Mutating a minibinder against a Pseudomonas Knr4/Smi1-like protein

The target is a Knr4/Smi1-like domain-containing protein from Pseudomonas.

Target sequence: MNFFIKIENRQNFTYPKEFINTISTTPPIDIEPWWFIVFEEGDVNSWYDTLKKLYPKRELIPFAKFNANDDIACFDGDDNSGNPKVLIIHAYASEGWEHHGSYNNFSEWLTKAIKTHQEWEEEE

Starting binder sequence: MSPEEREVHRYWKAILRRRQARLNEVHRKHGYELTPRSLALHQAYHPVIDPYEGAYREYREQGNFAMALRYLDLIAALDNAHFDALLA

Folding the sequences together gives this model.
């Protein structure tokens, strides 16, 4: 399994260390309804290619998806800080539905994903 | 959380889990490649499903669980048609 996107301009983009640590942990953290793309059937490069077709002017590095409702968490591939912004992109969206929010970095997204999972798992 | 609120939570979880299962079935049969046909199906689906989910969330947040459930029924029906078409 390849954890990393292979793209021509990747040399300026660095995956944040906390992301690498998170996906390398055994057993992997359960954040349903979010799923890290590396743990699903298919591969990260397929989603990268799809997003490039849909949004060719952006450099979107997909890493997680929300339970097949086509919200994709992506690193901003133009952010070279080593702690890139996270963008929530609605794949296949019609005009006006493309962007569902952003986070300053992976840690902020992960904190929200964990909270969403906890709320989702609470007995109701 | 009230019994109505619990029913809404369980239904939405079931919808999302079913979507993932149906998508996995599509991928097993047709692979992961985005074809002109599958792109057209996704492009027909999202202009309807996106507002339905928006309405579902709005009613749920308002505590109007009767209307939230109505929209979950609509979402489930649209999902069945969409994934049947993708799977064909």
């Amino acid at each position: 399994m390849n954890f990393f996107i292979k793209i021509e301009n990747r040399q300026n983009f660095t995956y944040p260390k906390e992301f690498i640590n998170t996906i390398s942990t055994t057993p992997p953290i359960d954040i349903e309804p979010w799923w890290f793309i590396v743990f699903e059937e298919g591969d990260v490069n397929s989603w990268y290619d799809t997003l490039k077709k849909l949004y060719p002017k952006r450099e979107l590095i997909p890493f997680a998806k929300f339970n097949a409702n086509d919200d994709i968490a992506c690193f901003d591939g133009d952010d070279n800080s080593g702690n890139p912004k996270v963008l929530i992109i609605h794949a296949y969206a019609s005009e006006g539905w493309e962007h569902h929010g952003s986070y300053n970095n992976f840690s902020e997204w992960l904190t929200k994903a964990i909270k969403t999972h906890q709320e989702w798992e609470e007995e109701e | 959380m009230s019994p109505e609120e619990r029913e809404v939570h369980r239904y939405w979880k079931a919808i999302l889990r079913r979507r993932q299962a149906r998508l996995n079935e599509v991928h097993r049969k047709h692979g992961y490649e985005l074809t002109p046909r599958s792109l057209a199906l996704h492009q027909a689906y999202h202009p309807v499903i996106d507002p339905y989910e928006g309405a579902y969330r709005e009613y749920r947040e308002q505590g109007n669980f009767a209307m939230a459930l109505r929209y979950l029924d609509l979402i489930a029906a649209l999902d069945n048609a969409h994934f049947d078409a993708l799977l064909a």

Every structure and binding outcome here is a computer prediction, and none has been measured.

1. The first mutant combines Leu16Ser and Asn24Arg in the binder's first helix. Leu16 rests against target Trp120, while Asn24 has no regular partner. Predicted affinity rises, and this becomes the baseline. Ser16 still touches Trp120 and now packs against target Ala68, hydrogen bonding to its backbone, while Arg24 forms a salt bridge with target Glu40. Either new polar contact could explain the gain.

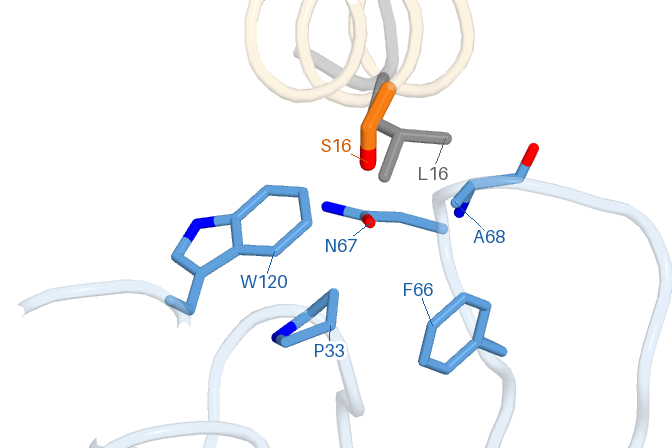
Leu16Ser near target Ala68 and Trp120, with the old side chain gray, the new one orange and target residues blue. Each close-up shows one of several predicted models, with close polar atoms joined by dashes; the discussion ignores those that don't recur across predictions.

2. Arg19Phe replaces a first-helix arginine that touches target Ala68 and hydrogen bonds to its backbone. The modelled interface improves greatly, and the mutation is carried forward. Phe19 lies across target Asn67, Ala68 and Asn69, and binder Glu53 gains a hydrogen bond to Asn69. A flat, rigid ring probably covers this loop better than a flexible charged chain, enough to outweigh the lost bond.

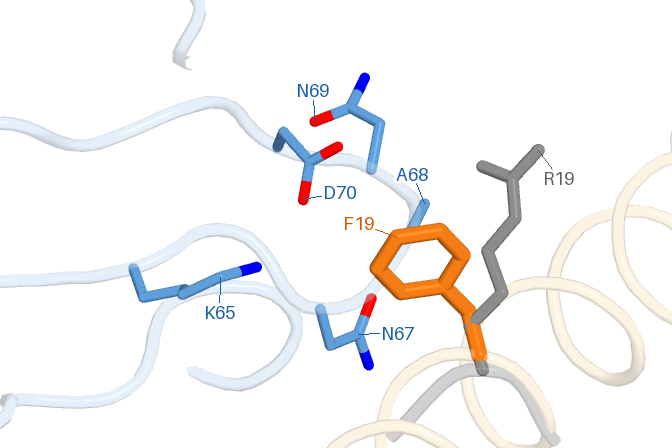
Arg19Phe beside target Asn67, Ala68 and Asn69.

3. Next come Ser16Trp and His27Met, both in the first helix. Ser16 sits against target Ala68 and Trp120, and His27 grazes target Trp47. This is a far poorer predicted binder, so the baseline stays. The binder cannot be placed reliably, leaving no contacts to interpret. Tryptophan may be too bulky for the space serine occupies, though the two mutations are not separated.

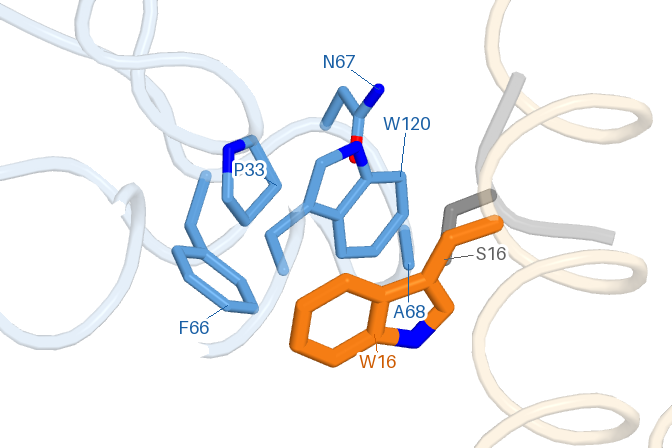
Ser16Trp with target Phe66, Asn67, Ala68 and Trp120.

4. Phe65Tyr adds a hydroxyl to a residue in the binder's third helix that makes no lasting contact with the target. Predicted affinity is essentially unchanged, and the mutation is not kept. The tyrosine finds no partner either, as expected away from the interface.

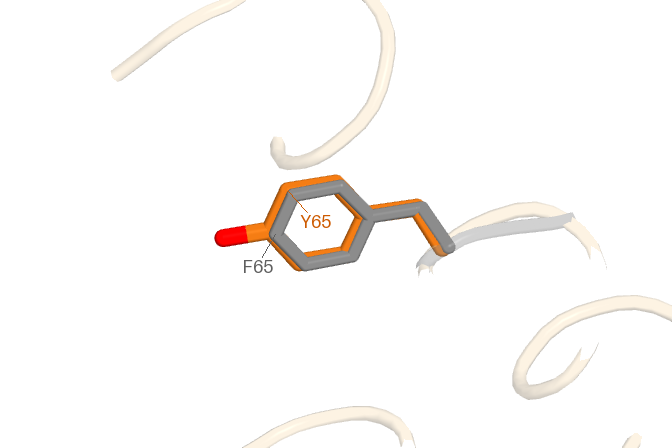
Phe65Tyr, with no target residue near enough to draw.

5. Lys13Met and His42Met alter the first and second helices. Lys13 lies against target Trp120 and hydrogen bonds to its backbone, while His42 touches target Tyr92. Predicted affinity falls sharply, and both are discarded. Met42 keeps the Tyr92 contact, and Met13 touches target Trp120 and Glu124, but its side chain cannot donate a hydrogen bond. That loss is a plausible cause, although Met42 may contribute.

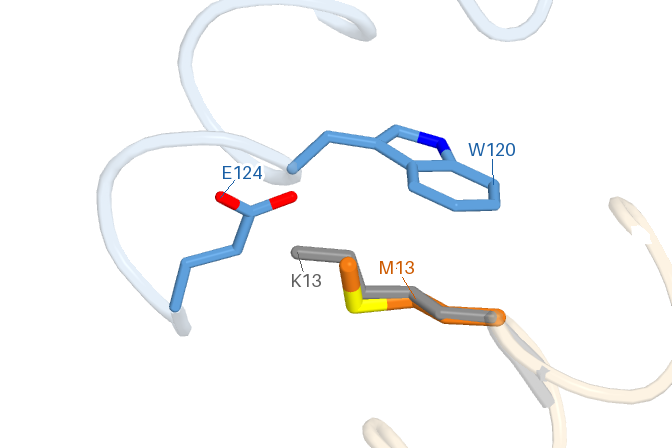
Lys13Met next to target Trp120 and Glu124.

6. Arg28Leu removes a charge late in the first helix, where the arginine has no consistent target partner. The mutant is level with the baseline by the score and is set aside. Leu28 also stays out of contact. Nearby, binder His27 settles against target Trp47 and binder Tyr32 loses a hydrogen bond to the backbone of target Glu41, with no evident net effect.

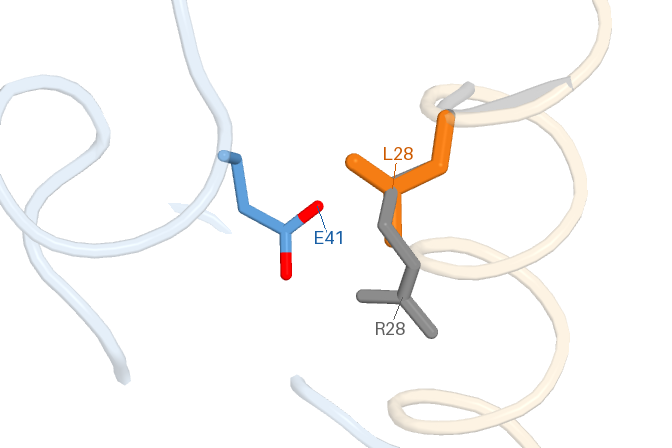
Arg28Leu and target Glu41.

7. Arg6Tyr, in the first helix, is paired with His46Phe, in the second. Arg6 touches target Glu124 and bonds to the backbone of target Glu123. His46 sits among target Asp70, His90 and Tyr92, hydrogen bonding to Asp70. The mutant is far inferior by the score and is dropped. No trustworthy binding arrangement emerges, so any explanation is tentative. Phenylalanine could leave the Asp70 carboxylate covered but without its partner, and losing Arg6 may also matter.

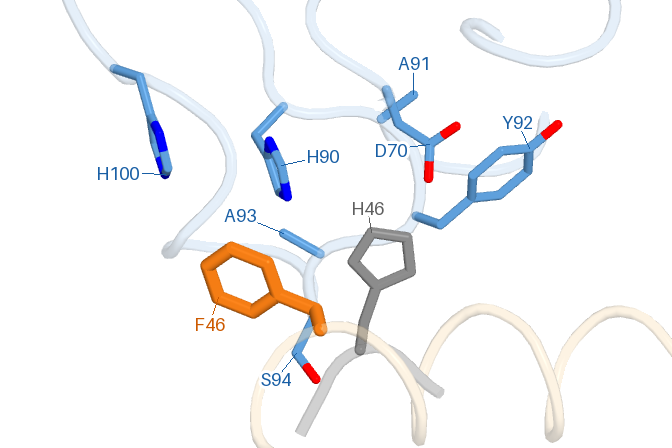
His46Phe among target Asp70, His90, Tyr92 and Ser94.

8. Leu23Glu and His27Lys place charges one turn apart on the first helix. Both old residues only brush target Trp47, and Leu23 also skims target Lys65. The result is a better predicted binder and becomes the baseline. Glu23 packs against Lys65 and forms a salt bridge with it, while Lys27 pairs with target Asp43. Turning marginal contacts into complementary charge pairs likely helps, even though Glu23 lies near the negative charge of target Asp70.

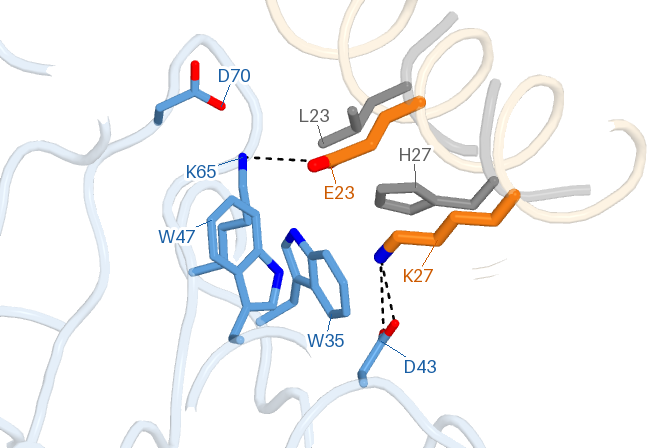
Leu23Glu and His27Lys with target Asp43, Trp47, Lys65 and Asp70.

9. Glu53Trp replaces the second-helix glutamate that hydrogen bonds to target Asn69. Predicted affinity holds about steady, and the baseline is retained. Trp53 loses that bond and makes only glancing contact with target Ala68. This suggests that the bond is dispensable and that the large ring finds little surface to cover.

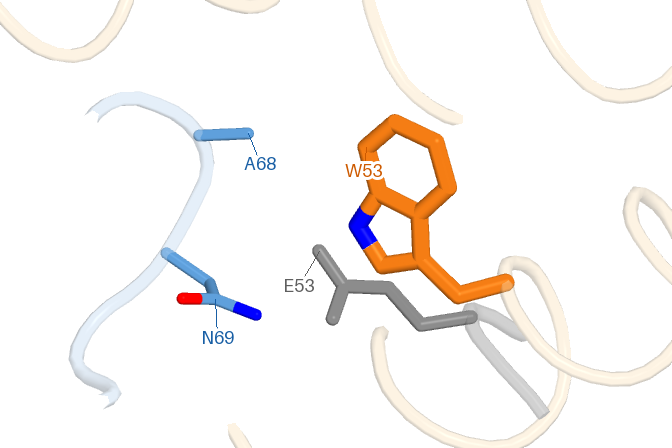
Glu53Trp near target Ala68 and Asn69.

10. Arg6His and Phe19Met both lie in the first helix. In this baseline Arg6 has no stable target contact, whereas Phe19 spans target Asn67, Ala68 and Asn69. The modelled interface deteriorates badly, and neither is kept. His6 reaches target Glu123, but Met19 touches only Ala68, and binder Gln20 and Glu53 lose their hydrogen bonds to the same loop. Reduced loop coverage seems the likelier cause, which would mean that hydrophobicity alone is not enough at binder position 19.

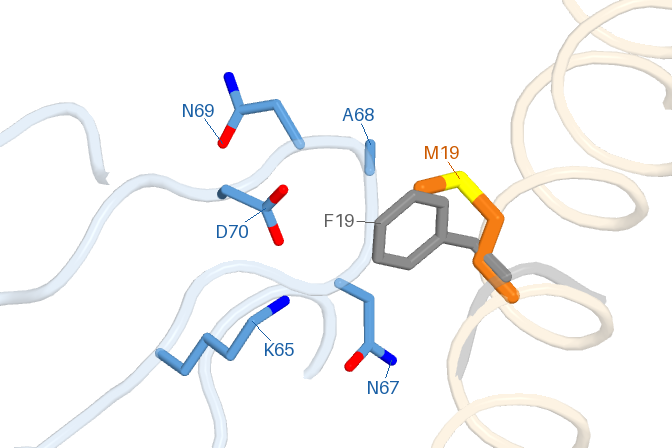
Phe19Met beside target Asn67, Ala68 and Asn69.

11. Phe19Tyr comes with His42Arg, changing the ring on the target's Asn67 to Asn69 loop and the histidine against target Tyr92. Predicted affinity falls, so the baseline stands. Arg42 still touches Tyr92. Tyr19 contacts target Ala68, Asn69 and Asp70 and hydrogen bonds to Asp70, but leaves Asn67, while binder Glu23 loses its salt bridge to target Lys65. Accommodating the hydroxyl may cost more than its bond returns, though Arg42 could share the blame.

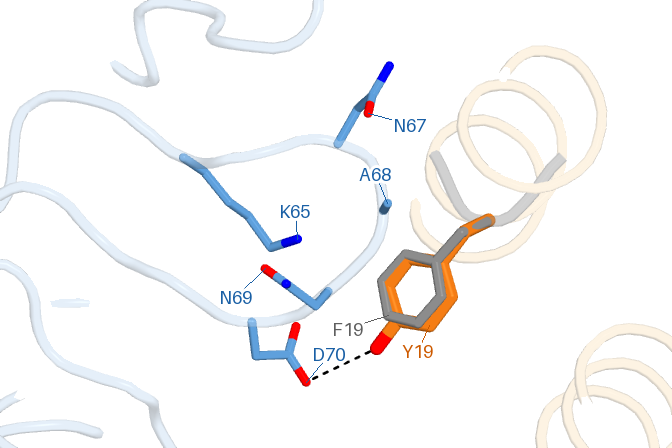
Phe19Tyr with target Lys65 and Asn67 through Asp70.

12. His42Tyr and Pro51Ile change two second-helix residues, which lean on target Tyr92 and Trp97 respectively. This mutant is a much poorer predicted binder and goes no further. Tyr42 maintains contact with Tyr92, but Ile51 no longer holds against Trp97, and binder Pro47 parts from target Ser94. Proline's compact ring, or the local helix shape it imposes, may be what seats this stretch on the target.

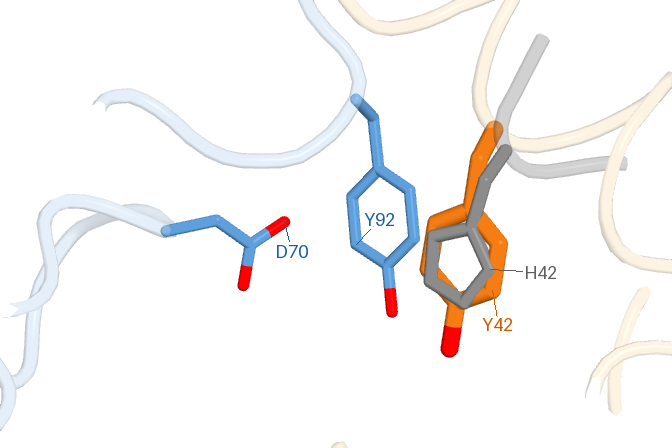
His42Tyr beside target Asp70 and Tyr92.

13. Lys13Leu and Phe19Leu replace the lysine bonded to the backbone of target Trp120 and the ring covering target Asn67 to Asn69. Predicted affinity falls steeply, and the pair is rejected. The binder shifts on the target, with Leu13 against target Glu119 and Leu19 scarcely reaching Ala68. Leucine offers neither a side-chain hydrogen bond donor nor a flat face, so two anchors have probably weakened at once.

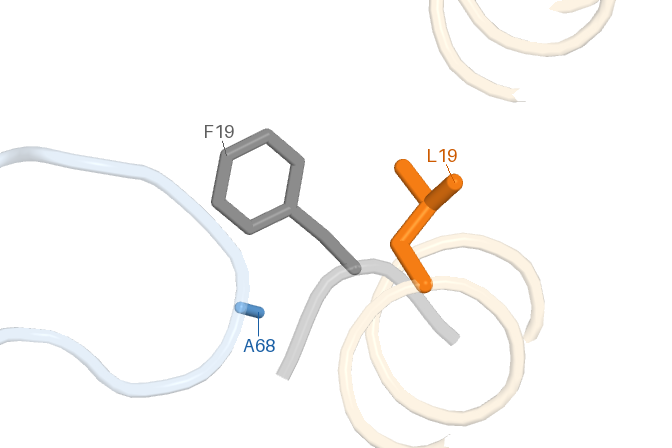
Phe19Leu near target Ala68, with the old binder superimposed on the new pose.

14. Lys13Arg is combined with Leu39Arg. Lys13 has its packing and backbone bond at target Trp120, and Leu39, in the second helix, touches target Tyr92. By the score the mutant is inferior, and it is not adopted. Arg13 stays against Trp120 and forms a salt bridge with target Glu123, but lacks the backbone bond. Arg39 only skims target Lys53 and Leu54, and binder Leu34 also loses Tyr92. Either the missing bond or the thinner packing around Tyr92 could account for the drop.

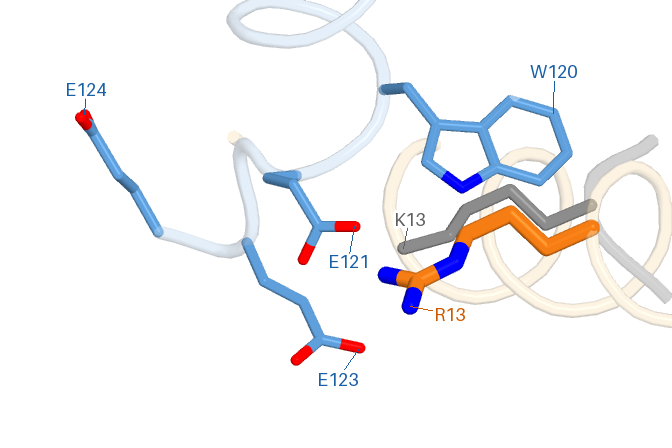
Lys13Arg among target Trp120, Glu121, Glu123 and Glu124.

15. Arg17Lys and His42Phe alter a first-helix salt bridge to target Glu32 and the second-helix contact with target Tyr92. The modelled interface is about as good as before, and the baseline remains. Lys17 gives up the salt bridge and rests on target Trp120, while Phe42 keeps Tyr92. Unless the two effects cancel, neither that salt bridge nor the histidine's polarity appears essential.

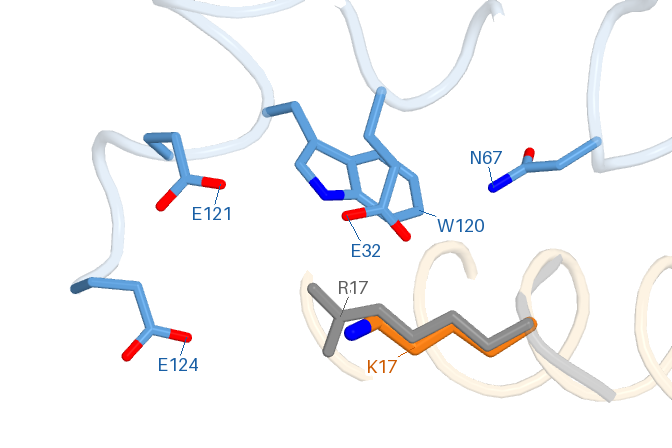
Arg17Lys with target Glu32, Asn67 and Trp120.

16. Gln20Phe changes a first-helix residue that touches target Trp35 and Asn67 and shares a backbone-to-backbone hydrogen bond with Asn67. Predicted affinity hardly moves, so glutamine stays. Phe20 touches the same two residues without the bond, and binder Arg24 gains contacts with target Trp35 and Asp43. These changes may simply offset one another.

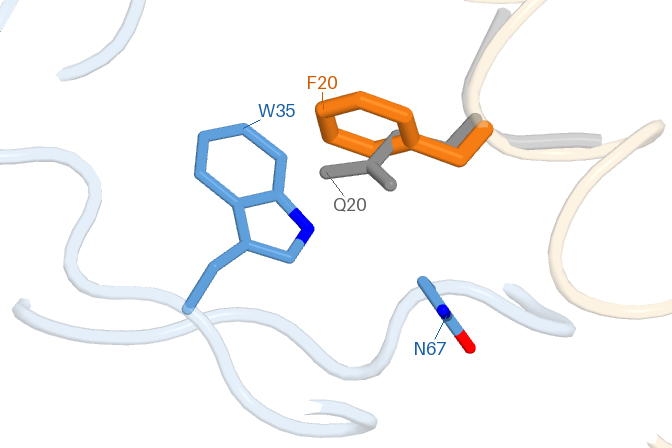
Gln20Phe next to target Trp35 and Asn67.

17. Phe19Arg puts the starting residue back in place of the ring lying across target Asn67, Ala68 and Asn69. The modelled interface deteriorates severely, and phenylalanine is retained. Arg19 regains its bond to the Ala68 backbone but contacts only that residue, and binder Gln20 and Glu53 lose their bonds to the loop. As a lone mutation, this ties the effect to binder position 19 and supports the idea that broad loop coverage matters.

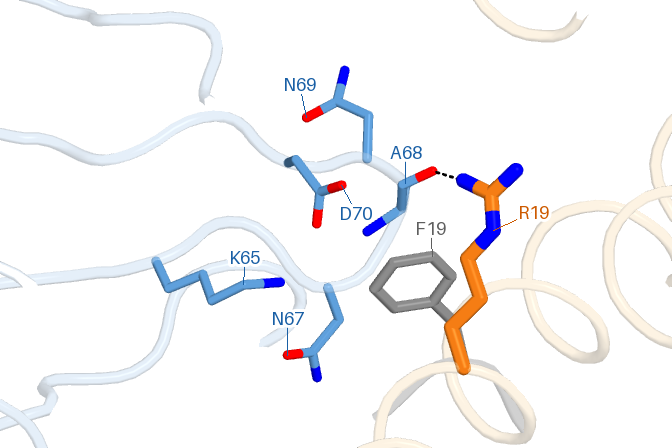
Phe19Arg beside target Asn67, Ala68 and Asn69.

18. Lys13Ile and Pro51Lys replace the binder residues that meet target Trp120 and Trp97 respectively. The mutant is far inferior by the score and is discarded. Ile13 touches target Trp120 and Glu124 without the lysine's backbone bond, and Lys51 has no persistent target contact. Both losses echo earlier mutants, and either could be responsible.

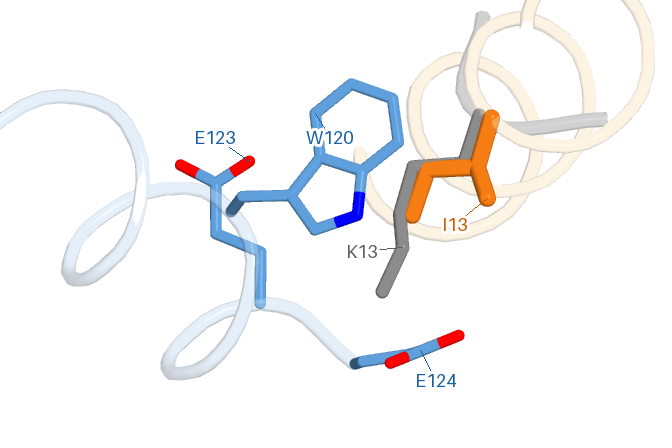
Lys13Ile near target Trp120, Glu123 and Glu124.

The best design overall is mutant 8, which carries Leu16Ser, Arg19Phe, Leu23Glu, Asn24Arg and His27Lys. It is a far better predicted binder than the starting design, and its interface is modelled with confidence.

Final binder sequence: MSPEEREVHRYWKAISRRFQAREREVKRKHGYELTPRSLALHQAYHPVIDPYEGAYREYREQGNFAMALRYLDLIAALDNAHFDALLA

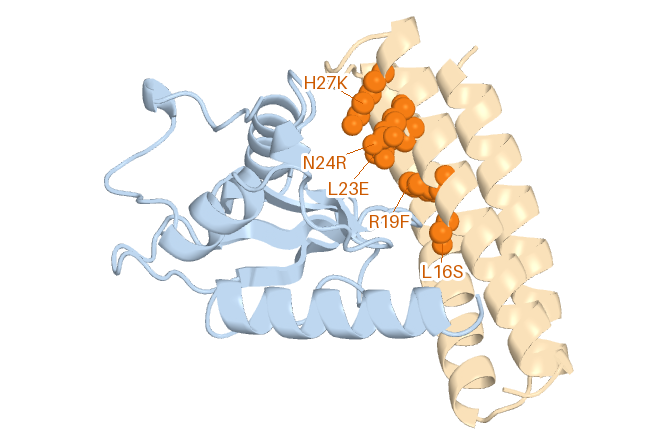
The final complex, with the target pale blue, the binder pale orange and side chains that differ from the start as orange spheres.

The clearest preference in these predictions is for phenylalanine at binder position 19, spread over the target's Asn67 to Asn69 loop. Arginine is much worse there, and methionine, leucine and tyrosine each appear in poorer double mutants. Along the same helix, the predictions favor a small polar serine at 16, against target Ala68 and Trp120, with glutamate at 23 and lysine at 27 to complement target Lys65 and Asp43. Those gains come from paired mutations, so individual credit is uncertain. Binder Arg24 arrives with Ser16, but its salt bridge is not a steady part of the final interface.

The predictions also favor keeping binder Lys13 for its bond to the backbone of target Trp120, binder His46 for its bond to target Asp70, and binder Pro51 against target Trp97. Around target Tyr92, they favor leucines at binder positions 34 and 39, with histidine or phenylalanine at 42. This evidence rests on contacts and double mutants, so it is less direct. Binder positions 17, 20, 28, 53 and 65 tolerate the substitutions tried without benefiting. The changes to avoid, as modelled, are removing the ring at binder position 19 and, more tentatively, adding bulk at 16, placing a charge at 39, replacing the proline at 51, or giving up the hydrogen bonds at 13 and 46.